A nanobody against a bacterial RNA polymerase sigma factor

The surface that this nanobody covered on its target, a bacterial RNA polymerase sigma factor, was built from several helices and their connecting loops. Aromatic and methionine side chains formed a hydrophobic patch, with a lysine and some hydroxyl groups on one flank and an acidic stretch on the other.

The target sequence: MGLDVEALYRKYGDMVLGRCRTLLRNEADAQETCQEIFLRVHRYRGRFRHEASPSTYLFRVTTTTCLNKIRSRKRRREDLQDEPMPVPVEDSVLANHEIRDLVSRVLAEADEKTQACVIYHYVDGMTHQEVGDLMGLSAAAIRKRIGTFRRKLAKDPPAWLDRPDL

The starting nanobody: QVQLVEYGGGSVQAGGYLRLSCVASGSIDAFRSVGWYRQAPGKERELVASISIGGSTKYADSVKGRFTISRDNAKNTVYLQMNSLKPEDTAVYYCAARDFGGSGETYWGQGTQVTVSS

Modelled complex:
């Protein structure tokens, strides 16, 4: 028995779209990516049966899908001048330009698991323990991954790095 | 943006039990965490129990082993089973949902009174 993907969209679509808006900073991209995520859930619904929580799965998949889309678009745009992105409604720990800076640095400096940890902590405001709960890792493991990322940033520290943990 | 409504408060003798419910107007499992806080007269509001988005639970030391938090995602409802109640458990109990981003915006219910008599 697979998932009822339409029911998942009704229940979690707003959360997924909100995350896409936060990470992608572009409404058309956010709408397209949200649709892609639910199509992927439909296509791979048998695999989804191993997930303990639909919301946790969607939250994680959305984060990785958005990061992958940003990575792909950055490669294409390296030969073209960037255009200004629309500024969405602010709903994160970091301001819009800080989120762009964070995403750029994390994609350059960290493996995929650490990228997720950093996004959850700095963009979503989650504690090390909460990130650990989400990822199935200890708080100590999360702290180590974030600490390693922070040390890499110390050579050219962004202004937002000095903000206290929530 | 989300509305939270508590049910199940009341008066009970020491050693008794109560079960609190919190019904949400939206998806209860789409928050960073959901749970229960309480505030006794003259005291600050304190965490009683919470469930994170990842499913892990937390309890205040004063309630461990006596209280159990759970949720029913299909009904958008969070429960607090309170056993072996003591007079010091007397408080207004608030359902809370903590959102992502910013300073972790928290949405509160109106609260429900729990009174435990000697």
């Amino acid at each position: 028995m697979g998932l009822d993907v339409e029911a998942l969209y009704r229940k979690y679509g707003d959360m997924v779209l909100g995350r896409c808006r936060t990470l992608l900073r572009n409404e058309a991209d956010a709408q397209e990516t949200c649709q892609e995520i639910f199509l992927r859930v439909h296509r791979y619904r048998g695999r989804f049966r191993h997930e303990a929580s639909p919301s946790t799965y969607l939250f994680r998949v959305t984060t990785t899908t958005c990061l992958n889309k940003i990575r792909s678009r950055k490669r294409r745009r390296e030969d073209l001048q960037d255009e200004p992105m629309p500024v969405p409604v602010e709903d994160s720990v970091l301001a819009n330009h800080e989120i762009r800076d964070l995403v750029s640095r994390v994609l350059a400096e960290a493996d995929e698991k650490t990228q997720a940890c950093v996004i959850y902590h700095y963009v979503d405001g989650m504690t090390h323990q909460e990130v650990g709960d989400l990822m199935g890792l200890s708080a100590a493991a999360i702290r180590k991954r974030i600490g390693t990322f922070r040390r890499k940033l110390a050579k050219d520290p962004p202004a937002w790095l000095d903000r206290p943990d929530l | 943006q989300v509305q939270l409504v508590e049910y199940g408060g009341g008066s009970v003798q020491a050693g008794g039990y109560l079960r609190l419910s919190c019904v949400a107007s939206g998806s209860i499992d789409a928050f960073r965490s959901v749970g229960w806080y309480r505030q006794a007269p003259g005291k600050e509001r304190e965490l009683v129990a919470s469930i994170s988005i990842g499913g892990s639970t937390k309890y205040a030391d004063s309630v461990k082993g006596r209280f159990t938090i759970s949720r029913d995602n299909a009904k958008n409802t969070v429960y607090l089973q309170m056993n072996s109640l003591k007079p010091e458990d007397t408080a207004v109990y608030y359902c809370a949902a903590r959102d992502f981003g910013g300073s972790g915006e928290t949405y509160w219910g109106q609260g429900t009174q729990v009174t435990v008599s000697s």

Every structure and outcome here came from computational prediction, and none was measured in an assay. Each variant was made from the best design at that point, which I call the parent, and all replacements were in the binder.

The first variant was R32H/S33D/F100I/G102D. In CDR1, R32 had made a salt bridge with target E130 and a hydrogen bond to the backbone of target G125. In CDR3, F100 had rested against target F59 and D124, while S33 and G102 only grazed the surface. What these replacements did to predicted binding was weaken it greatly. No reliable pose emerged, so there were no new contacts to read. Losing the arginine and the aromatic ring was a plausible cause, although no single replacement could be blamed.

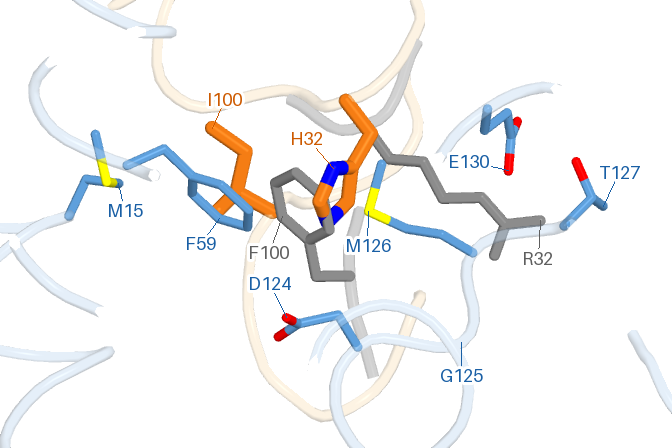
R32H and F100I laid onto the parent's pose, with old side chains gray, new ones orange, and target residues including F59, D124, G125 and E130 blue. Here and below, any dashes link polar atoms that lie close in one sampled model; only those that persist from model to model count as bonds in the text.

R32K/G54I/F100L/G102P changed R32, F100 and G102 differently and included G54, which had lain loosely beside target T56, D133 and L134. The effect on modelled binding was severely detrimental. Again the binder could not be placed with confidence. Keeping the charge at position 32 and the hydrophobicity at 100 may not have been enough, or the isoleucine may have crowded CDR2.

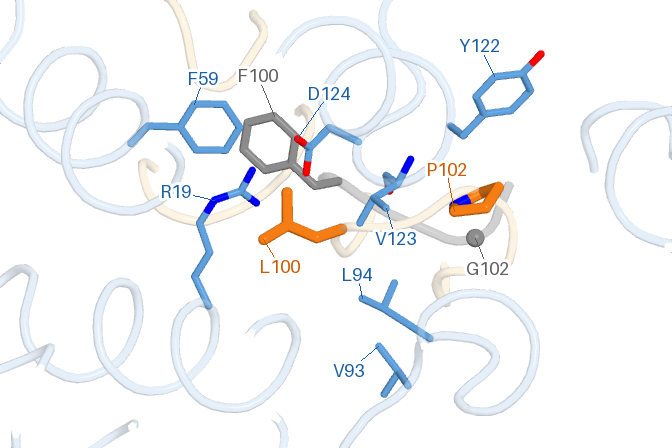
G102P and F100L, with target residues including F59, V93, V123 and D124.

S27A removed a CDR1 hydroxyl from a serine that had leaned on target K11 and hydrogen bonded to its backbone. Next to the parent, this variant was predicted to bind better, and it became the new parent. The alanine gave up the hydrogen bond but packed against target Y12 as well as K11. A small nonpolar contact was probably worth more here than a polar bond competing with water.

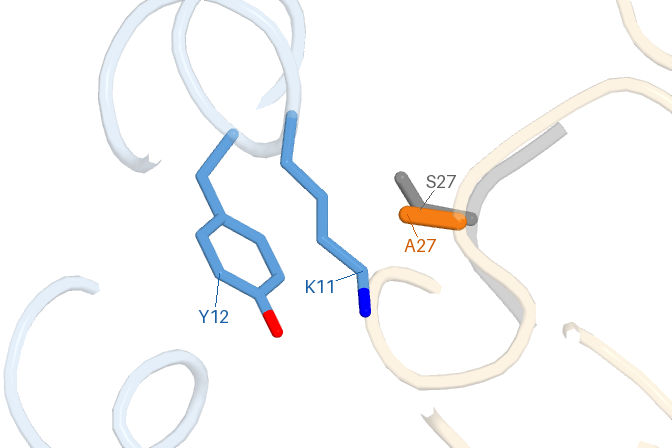
S27A beside target K11 and Y12.

In I53F/S103N, the old CDR2 isoleucine had contacted target F59, and the serine had brushed target S92. In sum, the prediction was an improvement, and both replacements were carried forward. Binder F53 spread across target S55, T56, F59, M126 and L134, whereas N103 found no steady partner. Binder R32 also gained packing against target E130, and F100 against target M126. The contacts pointed to the larger ring filling the hydrophobic patch more completely, although this variant did not isolate it.

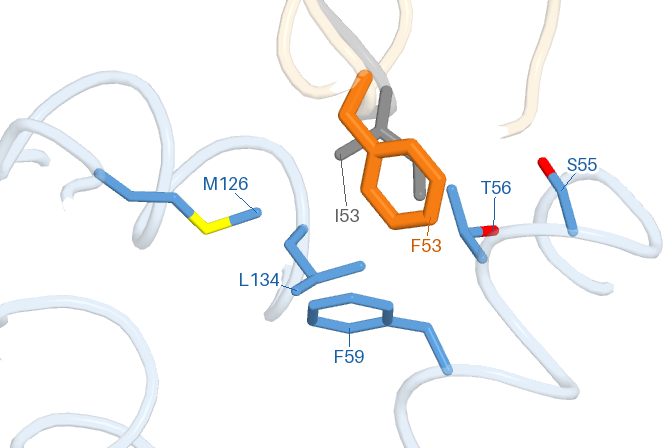
I53F among target S55, T56, F59, M126 and L134.

D29N altered a CDR1 aspartate that had packed against and hydrogen bonded to target Y12, with its backbone bonded to target S55. What followed for computed binding was a large impairment. The contacts did not explain it, since the asparagine kept them all and added a side-chain hydrogen bond to S55. My inference was that the negative charge mattered, perhaps because target K11 lay nearby.

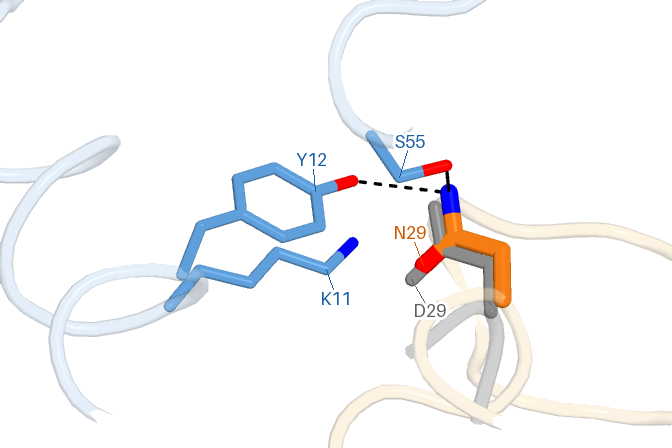
D29N with target K11, Y12 and S55.

G102P put a proline into CDR3 where the glycine had only skimmed target V123 and G125. This strengthened predicted binding, and the variant became the parent. The proline ring settled against V123, although binder R32 lost its packing on target E130. Proline restricts the backbone and may have held the loop in a useful shape. Its earlier appearance among other replacements had evidently been a poor guide to its effect alone.

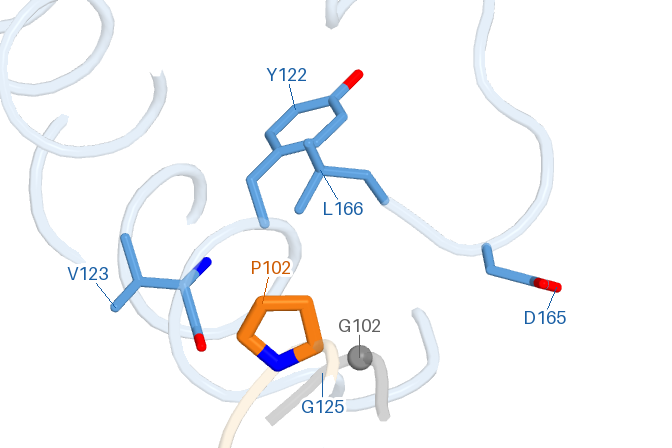
G102P near target Y122, V123 and G125.

F53L/S56R exchanged the broadly packed CDR2 ring and a serine that had hydrogen bonded to target D133. The effect on modelled binding was about neutral, and the parent stayed. The leucine reached only target F59, while the arginine lay against target Q129 and D133 and formed a salt bridge with the latter. A better charge pairing may have offset poorer hydrophobic packing.

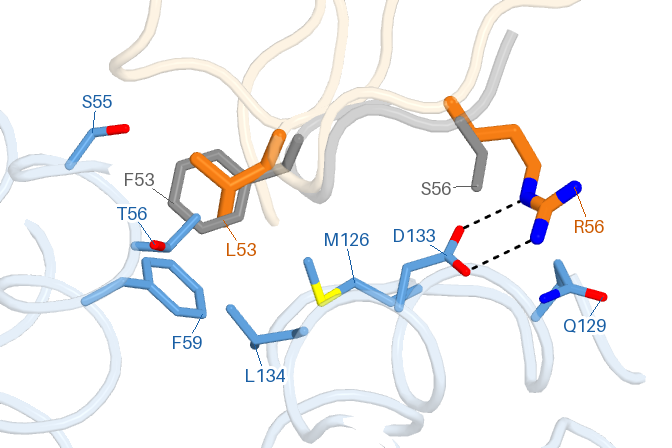
F53L and S56R, with target residues including F59, M126, Q129 and D133.

S56G removed that same serine side chain, the partner of target D133. Compared with the parent, the variant was expected to bind better, and it was kept. The glycine hardly met D133, but binder S52 took over the hydrogen bond. Binder R32 regained its packing on target E130, while P102 loosened from target V123. The benefit seemed indirect, perhaps from CDR2 settling differently against the acidic helix.

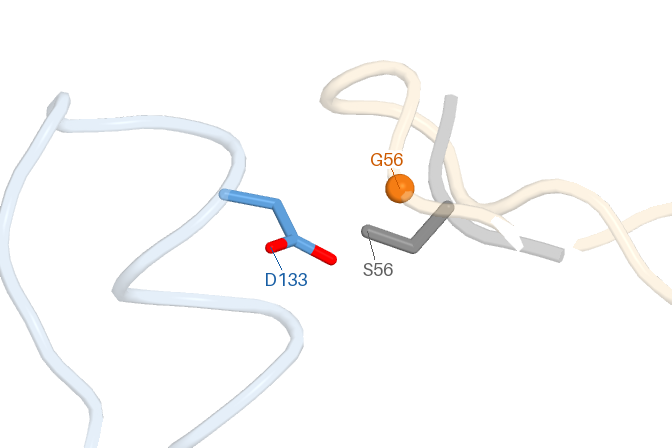
S56G beside target D133.

F100N put a small amide in place of the CDR3 ring that had covered target F59, D124 and M126. The computed result was a major setback. The asparagine made only slight contact with M126. Elsewhere, binder F53 lost its packing on target M15 and R32 on target G125, and new contacts from binder D29 and P102 did not compensate. This part of the patch apparently needed a large nonpolar side chain.

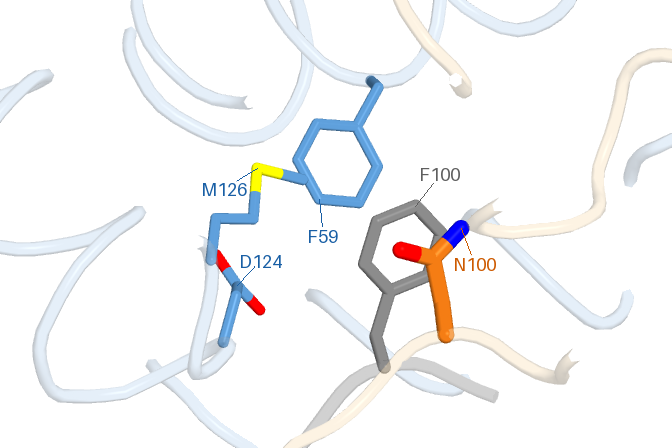
F100N with target F59, D124 and M126.

A27S/G54S/G56S/P102G restored three starting residues and added a serine at position 54. A27 had packed against target K11 and Y12, the glycines had sat lightly by target D133, and P102 had grazed the region around target V123. A large impairment of predicted binding followed. Binder S27 and S56 recovered their old hydrogen bonds and S54 contacted D133, but S52 lost its bond to that aspartate. Undoing three individually favorable replacements probably sufficed to explain the loss, so G54S could not be judged.

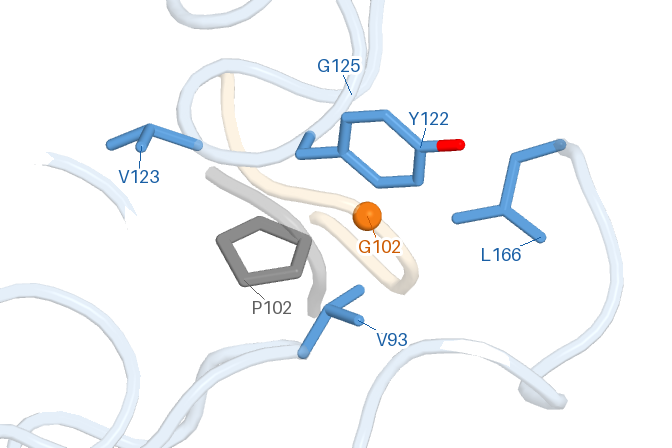
P102G near target V93, Y122, V123 and G125.

G101A added a methyl group to a CDR3 glycine whose backbone had hydrogen bonded to the backbone of target D124. It left predicted binding essentially as it was and was not retained. The alanine preserved that bond and packed against target V93 and D124. There seemed to be room for a side chain, but little to gain from such a short one.

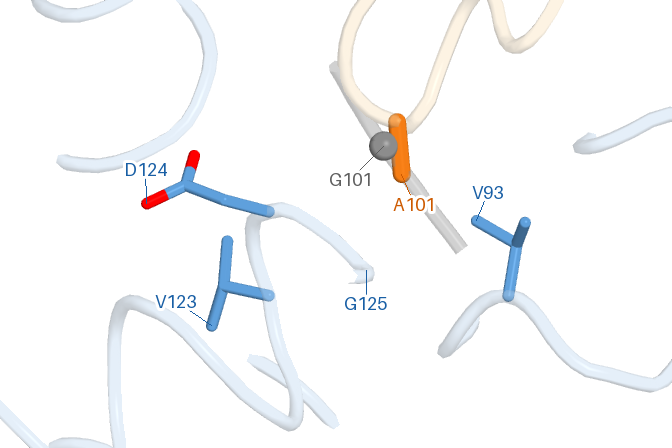
G101A with target V93, V123, D124 and G125.

D29M replaced the aspartate bonded to target Y12 and S55 with a flexible nonpolar residue. The effect on computed binding was strongly detrimental. Methionine still lay against both target residues, but the hydrogen bonds were gone. Taken with the asparagine result, this suggested that neither packing nor neutral hydrogen bonding could stand in for the carboxylate.

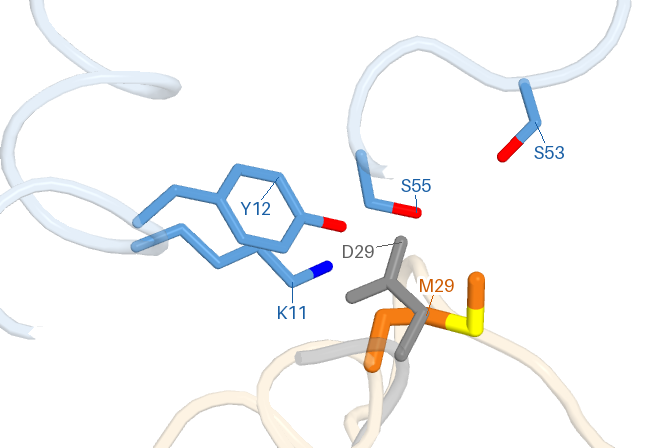
D29M with target K11, Y12, S53 and S55.

N103S returned the starting serine to a position where asparagine had held no consistent contact. This variant was predicted to bind about as well as the parent, which remained in place. The serine merely brushed target D91 and S92. That indifference supported the idea that I53F had supplied the gain in the earlier pair.

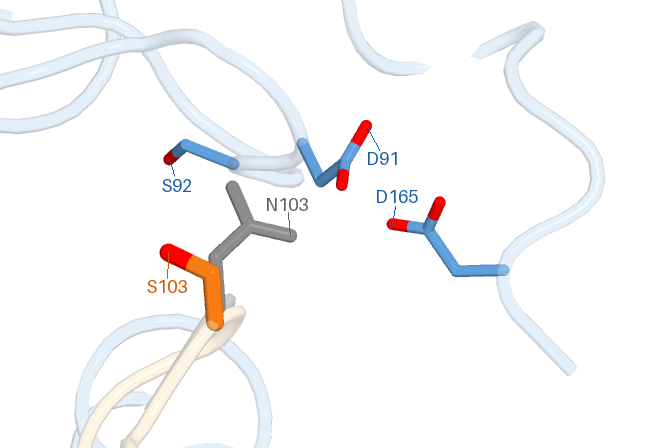
N103S near target D91, S92 and D165.

D29T/P102Q changed both the aspartate at target Y12 and S55 and the proline lying loosely by target Y122 and V123. The prediction amounted to a severe setback. Threonine packed against Y12 and S55 without hydrogen bonding, and binder A30 and F53 lost contact with target M15. The glutamine lay against Y122 and bonded to its backbone. Loss of the aspartate was the likeliest cause, given the other replacements there, although losing the proline may have contributed.

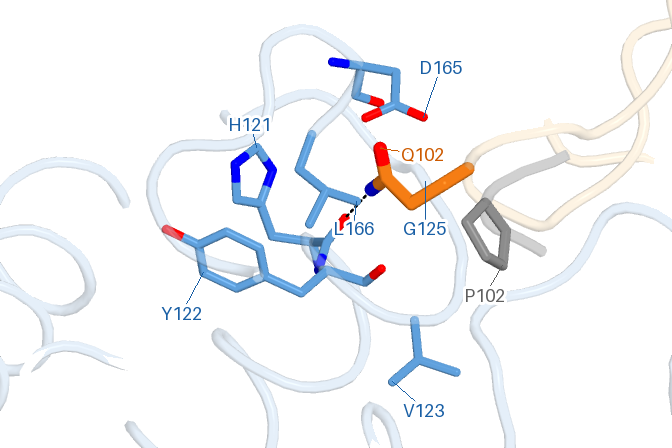
P102Q with target residues including H121, Y122 and V123.

S52A/G56R/G101R/N103S altered CDR2 and CDR3 together. S52 had hydrogen bonded to target D133, G56 had grazed it, G101 had bonded to the backbone of target D124, and N103 had lacked a steady partner. What followed was an enhancement of modelled binding, and this variant became the parent.

The pose shifted. Binder A52 packed against target E130, and R56 lay along target Q129 and formed a salt bridge with D133. Binder R101 reached target T22 and I99 and hydrogen bonded to target N96 and the L94 backbone. P102 now met target G18 and M85, while R32 traded packing on target G125 and E130 for a bond to the D124 backbone. Arginine's long aliphatic stem and polar tip plausibly suited the mixed surface around position 101, but no replacement could be credited alone.

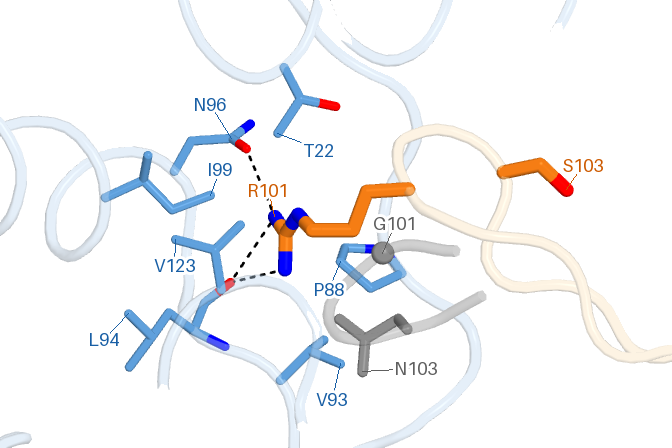
G101R and N103S, with the old binder laid onto the new pose, among target residues including T22, P88, L94, N96 and I99.

In P102I/S103E, the proline had rested on target G18, M85 and P86, and the serine had skimmed target P88 and V89. The pair weakened predicted binding. Isoleucine contacted target V123 instead, the glutamate found no stable partner, and binder R101 lost its hold on target T22, L94 and N96. The proline may have been positioning its arginine neighbor, though an added negative charge near an acidic target loop could also have hurt.

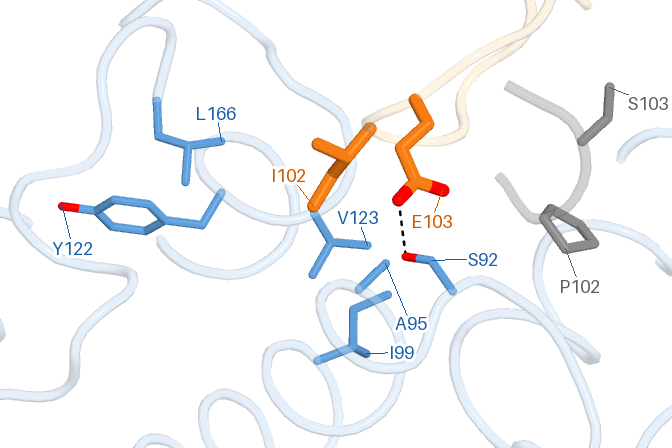
P102I and S103E, with the old binder laid onto the new pose, near target S92, A95, I99 and V123.

A27S/A52T/R101G/P102G replaced the alanines lying against target K11, Y12 and E130, together with the CDR3 pair that reached target T22, N96 and M85. Relative to the parent, the variant was predicted to bind worse. The pose shifted, with binder G101 returning to the backbone of target D124 and S27 to that of K11, while T52 and G102 made only glancing contacts. Binder R32 lost its bond to D124 and its packing on target M126, but regained packing on E130. A more flexible CDR3 without its arginine probably contributed, as may the return of serine at position 27.

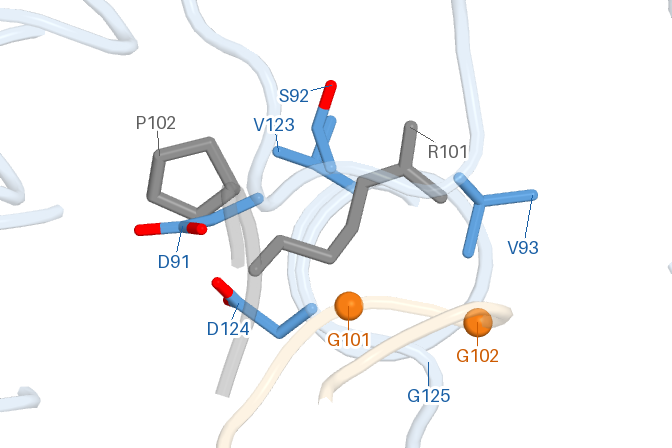
R101G and P102G, with the old binder laid onto the new pose, near target S92, V93, V123 and D124.

The best design overall carried S27A/S52A/I53F/S56R/G101R/G102P relative to the start. It was predicted to bind far better than the starting nanobody, and its interface was modelled with confidence.

Its sequence: QVQLVEYGGGSVQAGGYLRLSCVASGAIDAFRSVGWYRQAPGKERELVASIAFGGRTKYADSVKGRFTISRDNAKNTVYLQMNSLKPEDTAVYYCAARDFRPSGETYWGQGTQVTVSS

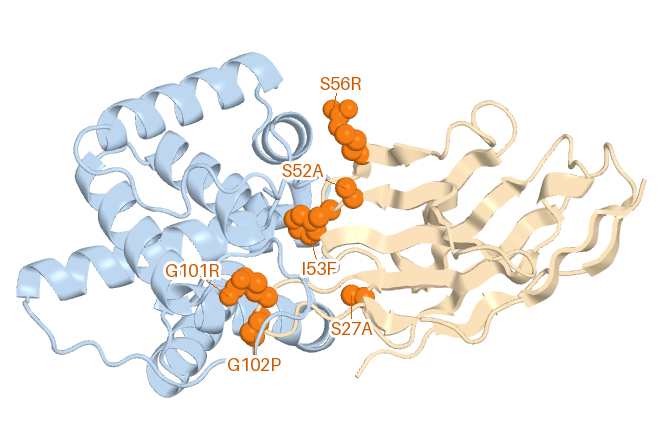
The whole final complex, with the target pale blue, the binder pale orange, and side chains that differ from the start shown as orange spheres.

The predictions favored a binder with aromatic rings at positions 53 and 100, covering the hydrophobic patch around target F59 and M126. On one flank they favored alanine at 27 against target K11 and Y12, and aspartate at 29 bonded to target Y12 and S55. On the acidic flank, the best design paired arginines at 32 and 56 with target E130 and D133, beside a small residue at 52, although glycine at 56 had also beaten serine. In CDR3, the favored combination was arginine at 101, reaching target T22, N96 and I99, followed by proline at 102. Position 103 accepted serine or asparagine about equally. The changes to avoid, as modelled, were removing the carboxylate at 29, putting a small polar residue at 100, replacing R32 and F100 together, and dismantling the arginine and proline pair in CDR3.